The target is UPF0297 protein E5347_03480, from the Terrabacteria group, and the binder is a nanobody (VHH).

Target sequence: MNNNLDQTMQFNLSINKGDLTKSILTDVYNALQEKGYNPVNQLVGYLISGDPSYITSYNGARALLRKLERDEILEEVIKSYLEIK

Starting nanobody: DVQLVESGGGLVQPGGSLRLSCAASGFTFSSYAMGWFRQAPGKEREFIGAIYVAFDGAFYAVSVKGRFTISRDNSKNTLYLQMNSLRPEDTAVYYCAATSPNKPFDEDDVDYWGQGTLVTVSS

Backbone model:
């Protein structure tokens, strides 16, 4: 496990930010959904306000999401939606 | 002492409406995230929706979005739940909840609970 991530993280950090962001958002989405929240609404509340109260602690989702800066998340989401590289 | 007192529960027909109130005292009402959970007989307590400190608007569970509306009146220290288009599966004890600033609004992190008010949706 570590071998693949170690090689990629040191060498291709700019290329991996989209994949990391998607992975974290997916895990957070799933945790929110499992606890009965509307995941998109909770994520939007967090992204707009910076208030981590929107994000459940369940499955470590809150701590995981806080590894990303909100502007980095928004950048990757906009790129993904508009299909921009 | 902190108190959250729910009122407005009762028996209502399917398709009907009911408005719950939660009167709060003993803390700075506008500084807490506040919302509602419900617990149907034999089931786990379920998130309904909340108003967070950052915005005036409420955020809802998928199961109630479009039918339920949460509001709060900071001048009266009161949280409201307007329930429309009620269904038998909405039958539950409804609980008001308040969570300190910067804590997640999770069941296990709620600082203050109301006593609950029973809503029965039956023909």

The site on the target combines helical residues, including N41, Q42, I48 and R62, with loop residues such as Y37, S53, Y54 and T56. Numbering is sequential along each chain and follows no antibody scheme. All structures and outcomes here are predictions, with no experimental measurements behind them. Each design makes one mutation in the reference, the best nanobody so far.

Would F to S at position 105 hurt predicted binding?

Result: Yes, it is predicted to hurt badly. In CDR3, F105 hydrogen-bonds through its backbone to target Y37 and S53. Serine has the same backbone yet gives no reliable pose, suggesting that the large side chain helps position the loop.

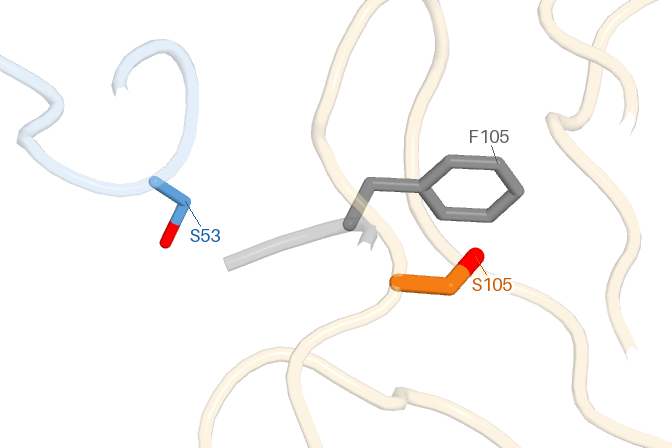
F to S at position 105, with the old side chain gray, the new one orange and target S53 blue. Each close-up shows one of several predicted models, with close polar atoms joined by dashes; the text follows the consensus of the predictions, so the two can differ.

Does F to L at position 59 leave the target more firmly bound in the model?

Result: Yes, more firmly, by prediction. This CDR2 residue keeps its contacts with target N41 and Y54 and trades G45 for Q42. The smaller, still hydrophobic leucine may fit the helix better. This design becomes the reference.

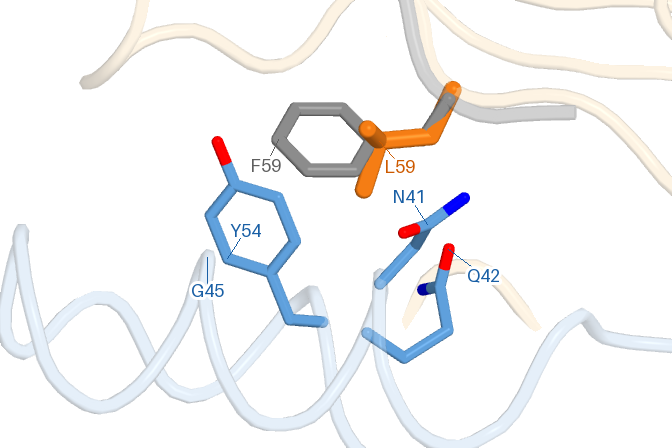
F to L at position 59, with target N41, Q42, G45 and Y54.

Which is predicted to bind more strongly, F to T at position 105 or the reference?

Result: The reference, by far. The bonds to target Y37 and S53 give way to an uncertain placement. Threonine's extra methyl group, compared with serine, seems a poor substitute for a ring.

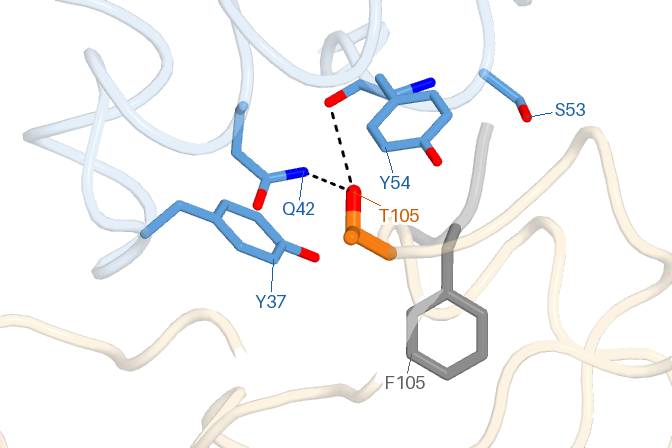
F to T at position 105, with target Y37, Q42, S53 and Y54.

Does P to E at position 104 push predicted affinity up or down?

Result: Down, sharply. P104 in CDR3 rests against target T56 and R62. Glutamate could in principle pair with arginine, but no convincing complex emerges, so proline's shape and rigidity may matter more.

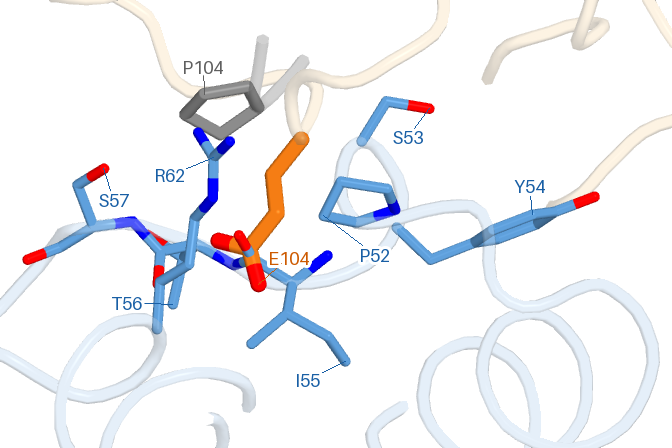
P to E at position 104, overlaid on the reference pose, near target T56 and R62.

Would Y to L at position 52 weaken the modelled binding?

Result: Yes, a large loss is predicted. Y52 in CDR2 hydrogen-bonds to target Q42 and lies against S53 and Y54. Leucine has neither hydroxyl nor ring, which may explain why this design cannot be placed reliably.

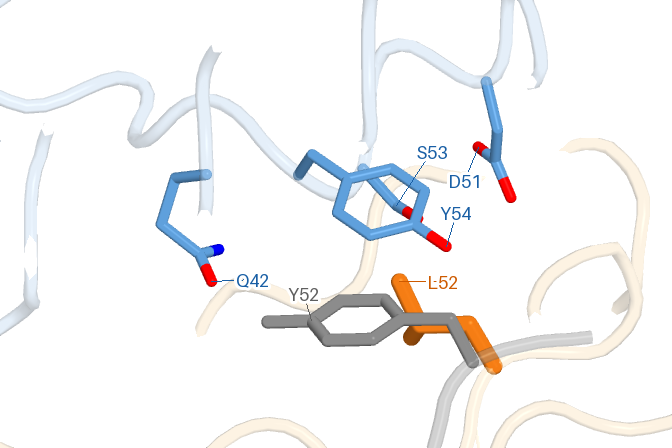
Y to L at position 52, with target Q42, D51, S53 and Y54.

Is K to H at position 103 expected to hold the target more firmly?

Result: No, about as firmly, so K103 stays. This CDR3 lysine only grazes target S53 and R62 in the reference. Histidine makes a backbone hydrogen bond to S53, while binder D106 loses its bond to target Y37, perhaps an even trade.

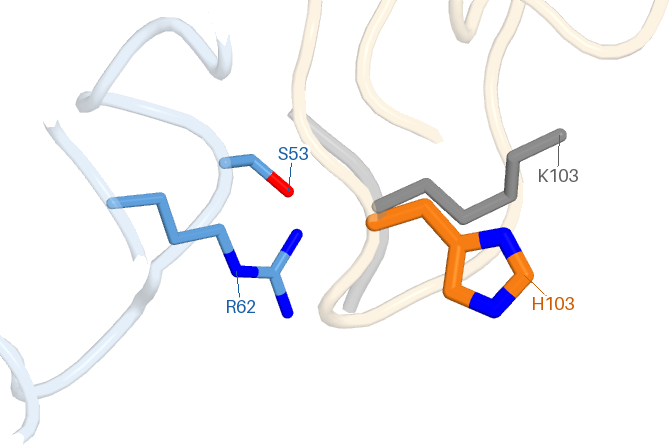
K to H at position 103, with target S53 and R62.

How does F to L at position 55 rank against the reference in predicted binding?

Result: The variant appears stronger and becomes the reference. F55 in CDR2 contacts only target I48, whereas leucine also meets G45, S49 and Y54. A branched side chain may nestle here more easily than a flat ring.

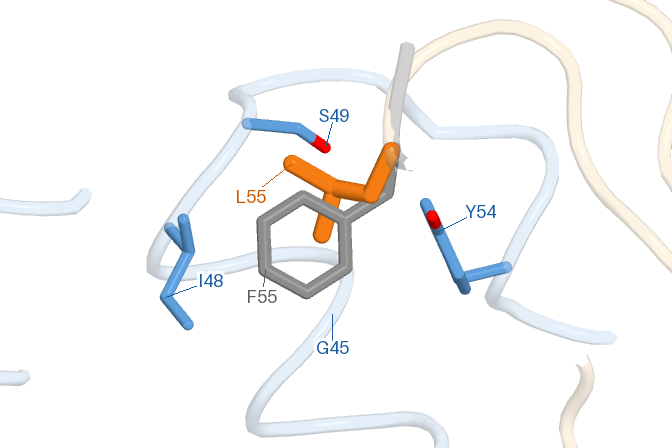
F to L at position 55, with target G45, I48, S49 and Y54.

Which way does Y to D at position 52 move computed affinity?

Result: Far down, with no dependable pose. Aspartate is probably too short to reproduce tyrosine's bond to target Q42 or its packing against S53 and Y54.

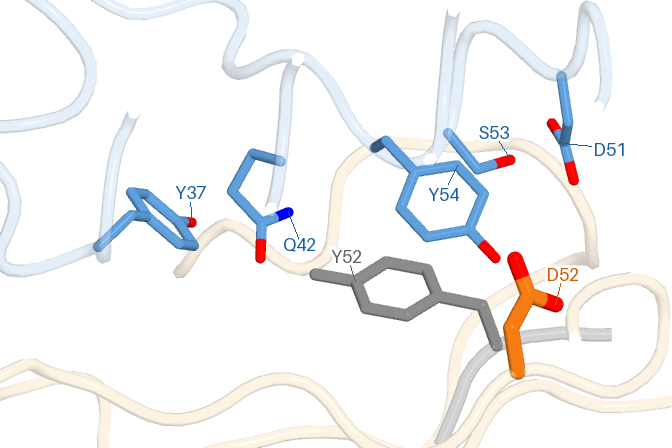
Y to D at position 52, overlaid on the reference pose, near target Q42, S53 and Y54.

With both leucines in place, would F to T at position 105 hurt predicted binding?

Result: Yes, severely. The reference bonds to target Y37 and S53, while the variant has no clear docking position. The CDR2 gains apparently cannot compensate.

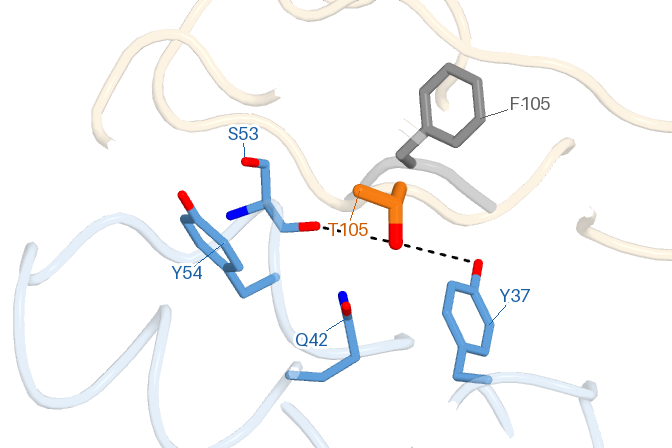
F to T at position 105, with target Y37, Q42, S53 and Y54.

Does D to R at position 106 give a firmer predicted hold?

Result: No, a much weaker one. D106 in CDR3 sits against target T56 and hydrogen-bonds to Y37, T56 and the S57 backbone. Long, positive arginine likely cannot replace this compact hydrogen-bond acceptor, and the pose becomes uncertain.

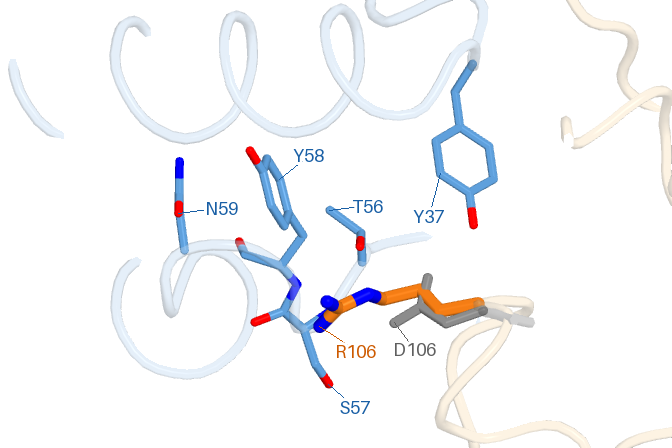
D to R at position 106, overlaid on the reference pose, near target Y37, T56 and S57.

Which binds more strongly in the model, A to N at position 33 or the reference?

Result: The variant is predicted stronger and is carried forward. A33 in CDR1 has no consistent target contact, but asparagine hydrogen-bonds to S53, plausibly driving the gain. Elsewhere, binder V62 gains a backbone-to-backbone bond with target G36, and binder L55 loses contact with target G45.

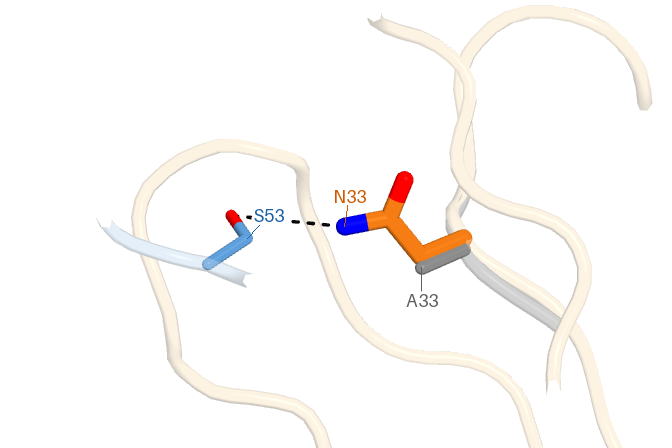
A to N at position 33, with target S53.

Would Y to K at position 52 harm the computed binding?

Result: Yes, greatly, leaving no trustworthy pose. Lysine has length and can donate hydrogen bonds, but its flexible, charged chain apparently cannot stand in for tyrosine against target Q42, S53 and Y54.

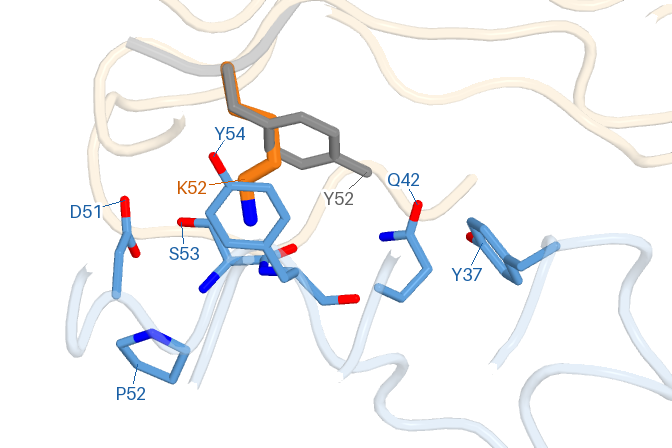
Y to K at position 52, overlaid on the reference pose, near target Q42, S53 and Y54.

With binder N33 present, does F to T at position 105 tighten predicted binding?

Result: No, it loosens it greatly. Threonine keeps both backbone bonds to target Y37 and S53 and adds a hydrogen bond to the S53 backbone. These contacts do not explain the loss; phenylalanine's bulk may support the loop itself.

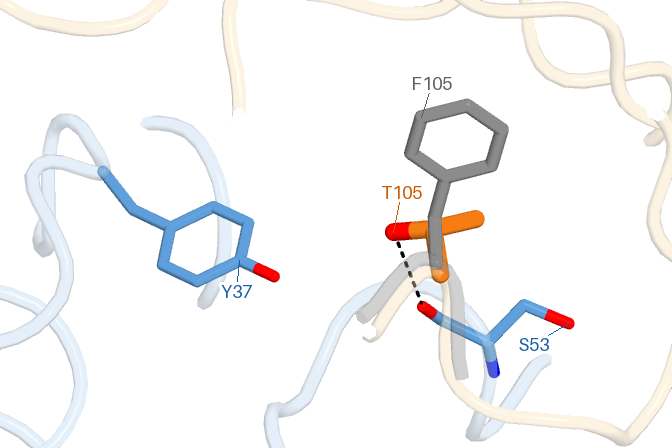
F to T at position 105, with target Y37 and S53.

Which has higher predicted affinity, F to I at position 29 or the reference?

Result: Neither; they look equivalent, and F29 stays. Both residues lack lasting target contact at this CDR1 position, so the hydrophobic swap probably leaves the interface undisturbed.

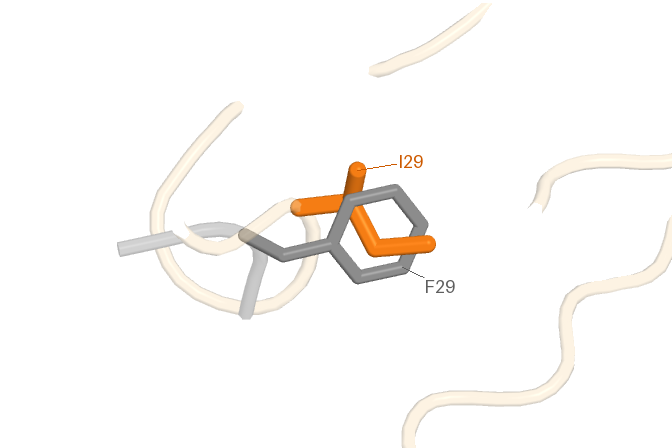
F to I at position 29, with no target residue near enough to draw.

Does K to E at position 103 raise or lower expected affinity?

Result: Neither, it seems, and the reference stands. The backbone bond to target S53 survives the charge reversal, suggesting that the side chain matters little. Binder L55 regains target G45, while binder V62 loses its bond with target G36.

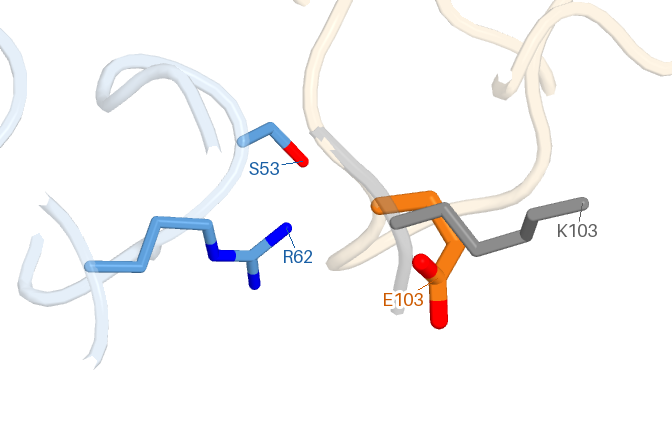
K to E at position 103, with target S53 and R62.

Would A to Y at position 54 hurt the modelled grip on the target?

Result: Yes, it is predicted to hurt a great deal. Both residues touch target D51 from CDR2, so the contacts leave the drop unexplained. Tyrosine may be too bulky for the space.

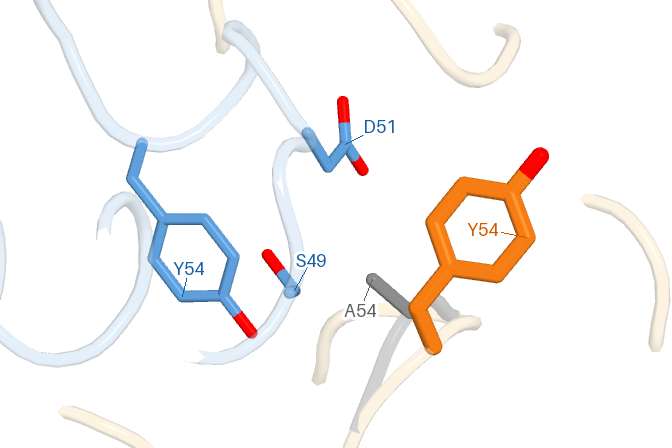
A to Y at position 54, with target S49, D51 and Y54.

Is the target predicted to be bound more firmly with P to D at position 104?

Result: No, far less firmly. Proline leans on target R62, whereas aspartate yields no credible complex. As with glutamate, lost rigidity or added negative charge could be responsible.

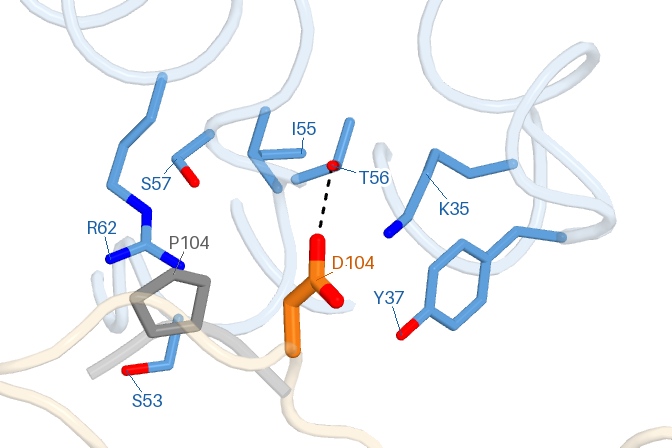
P to D at position 104, near target S53, T56 and R62.

Which ranks higher in computed binding, D to Y at position 106 or the reference?

Result: The reference, by a wide margin. Aspartate's bonds to target Y37, T56 and S57 give way to an unresolved pose. Tyrosine, like arginine, may be too large for this polar niche.

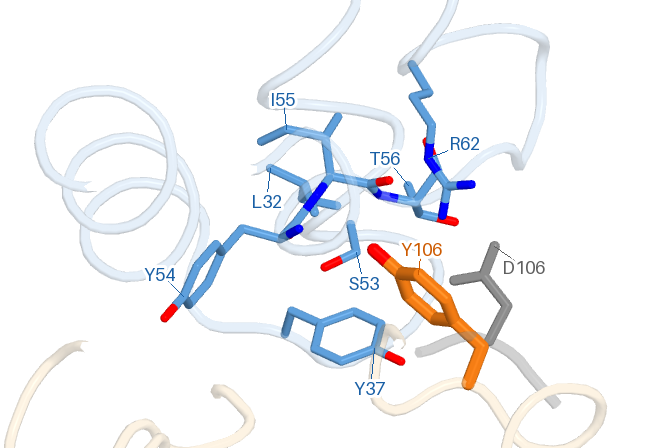
D to Y at position 106, near target Y37, S53 and T56.

The best design overall combines A to N at position 33 with F to L at positions 55 and 59. It has a confidently modelled interface and is predicted to bind far better than the start.

Final sequence: DVQLVESGGGLVQPGGSLRLSCAASGFTFSSYNMGWFRQAPGKEREFIGAIYVALDGALYAVSVKGRFTISRDNSKNTLYLQMNSLRPEDTAVYYCAATSPNKPFDEDDVDYWGQGTLVTVSS

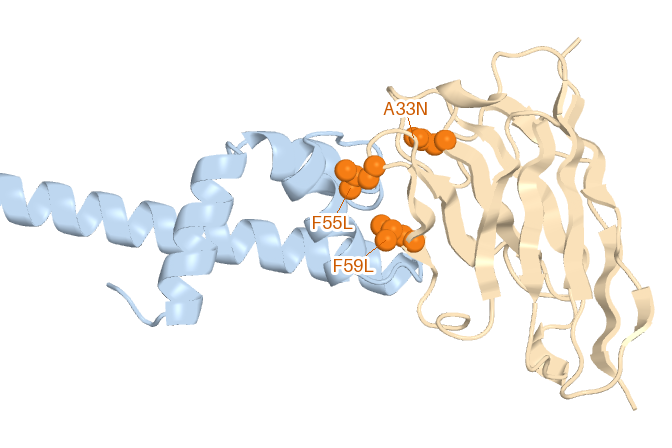
The final complex, with the target pale blue, the binder pale orange and the mutated side chains N33, L55 and L59 as orange spheres.

For this target, the predictions favor an interface carried by CDR2 and CDR3. They prefer leucine to phenylalanine at binder positions 55 and 59, against the target helix, and asparagine to alanine at 33, where it can bond to target S53. They favor keeping the ring and hydroxyl of Y52, the rigid P104, the bulky F105 and the short, acidic D106, which bonds to target Y37, T56 and S57. Binder positions 29 and 103 tolerate the mutations tried, without gain. The changes to avoid are small polar residues at 105, acidic ones at 104, large ones at 106, tyrosine at 54, and leucine, aspartate or lysine at 52.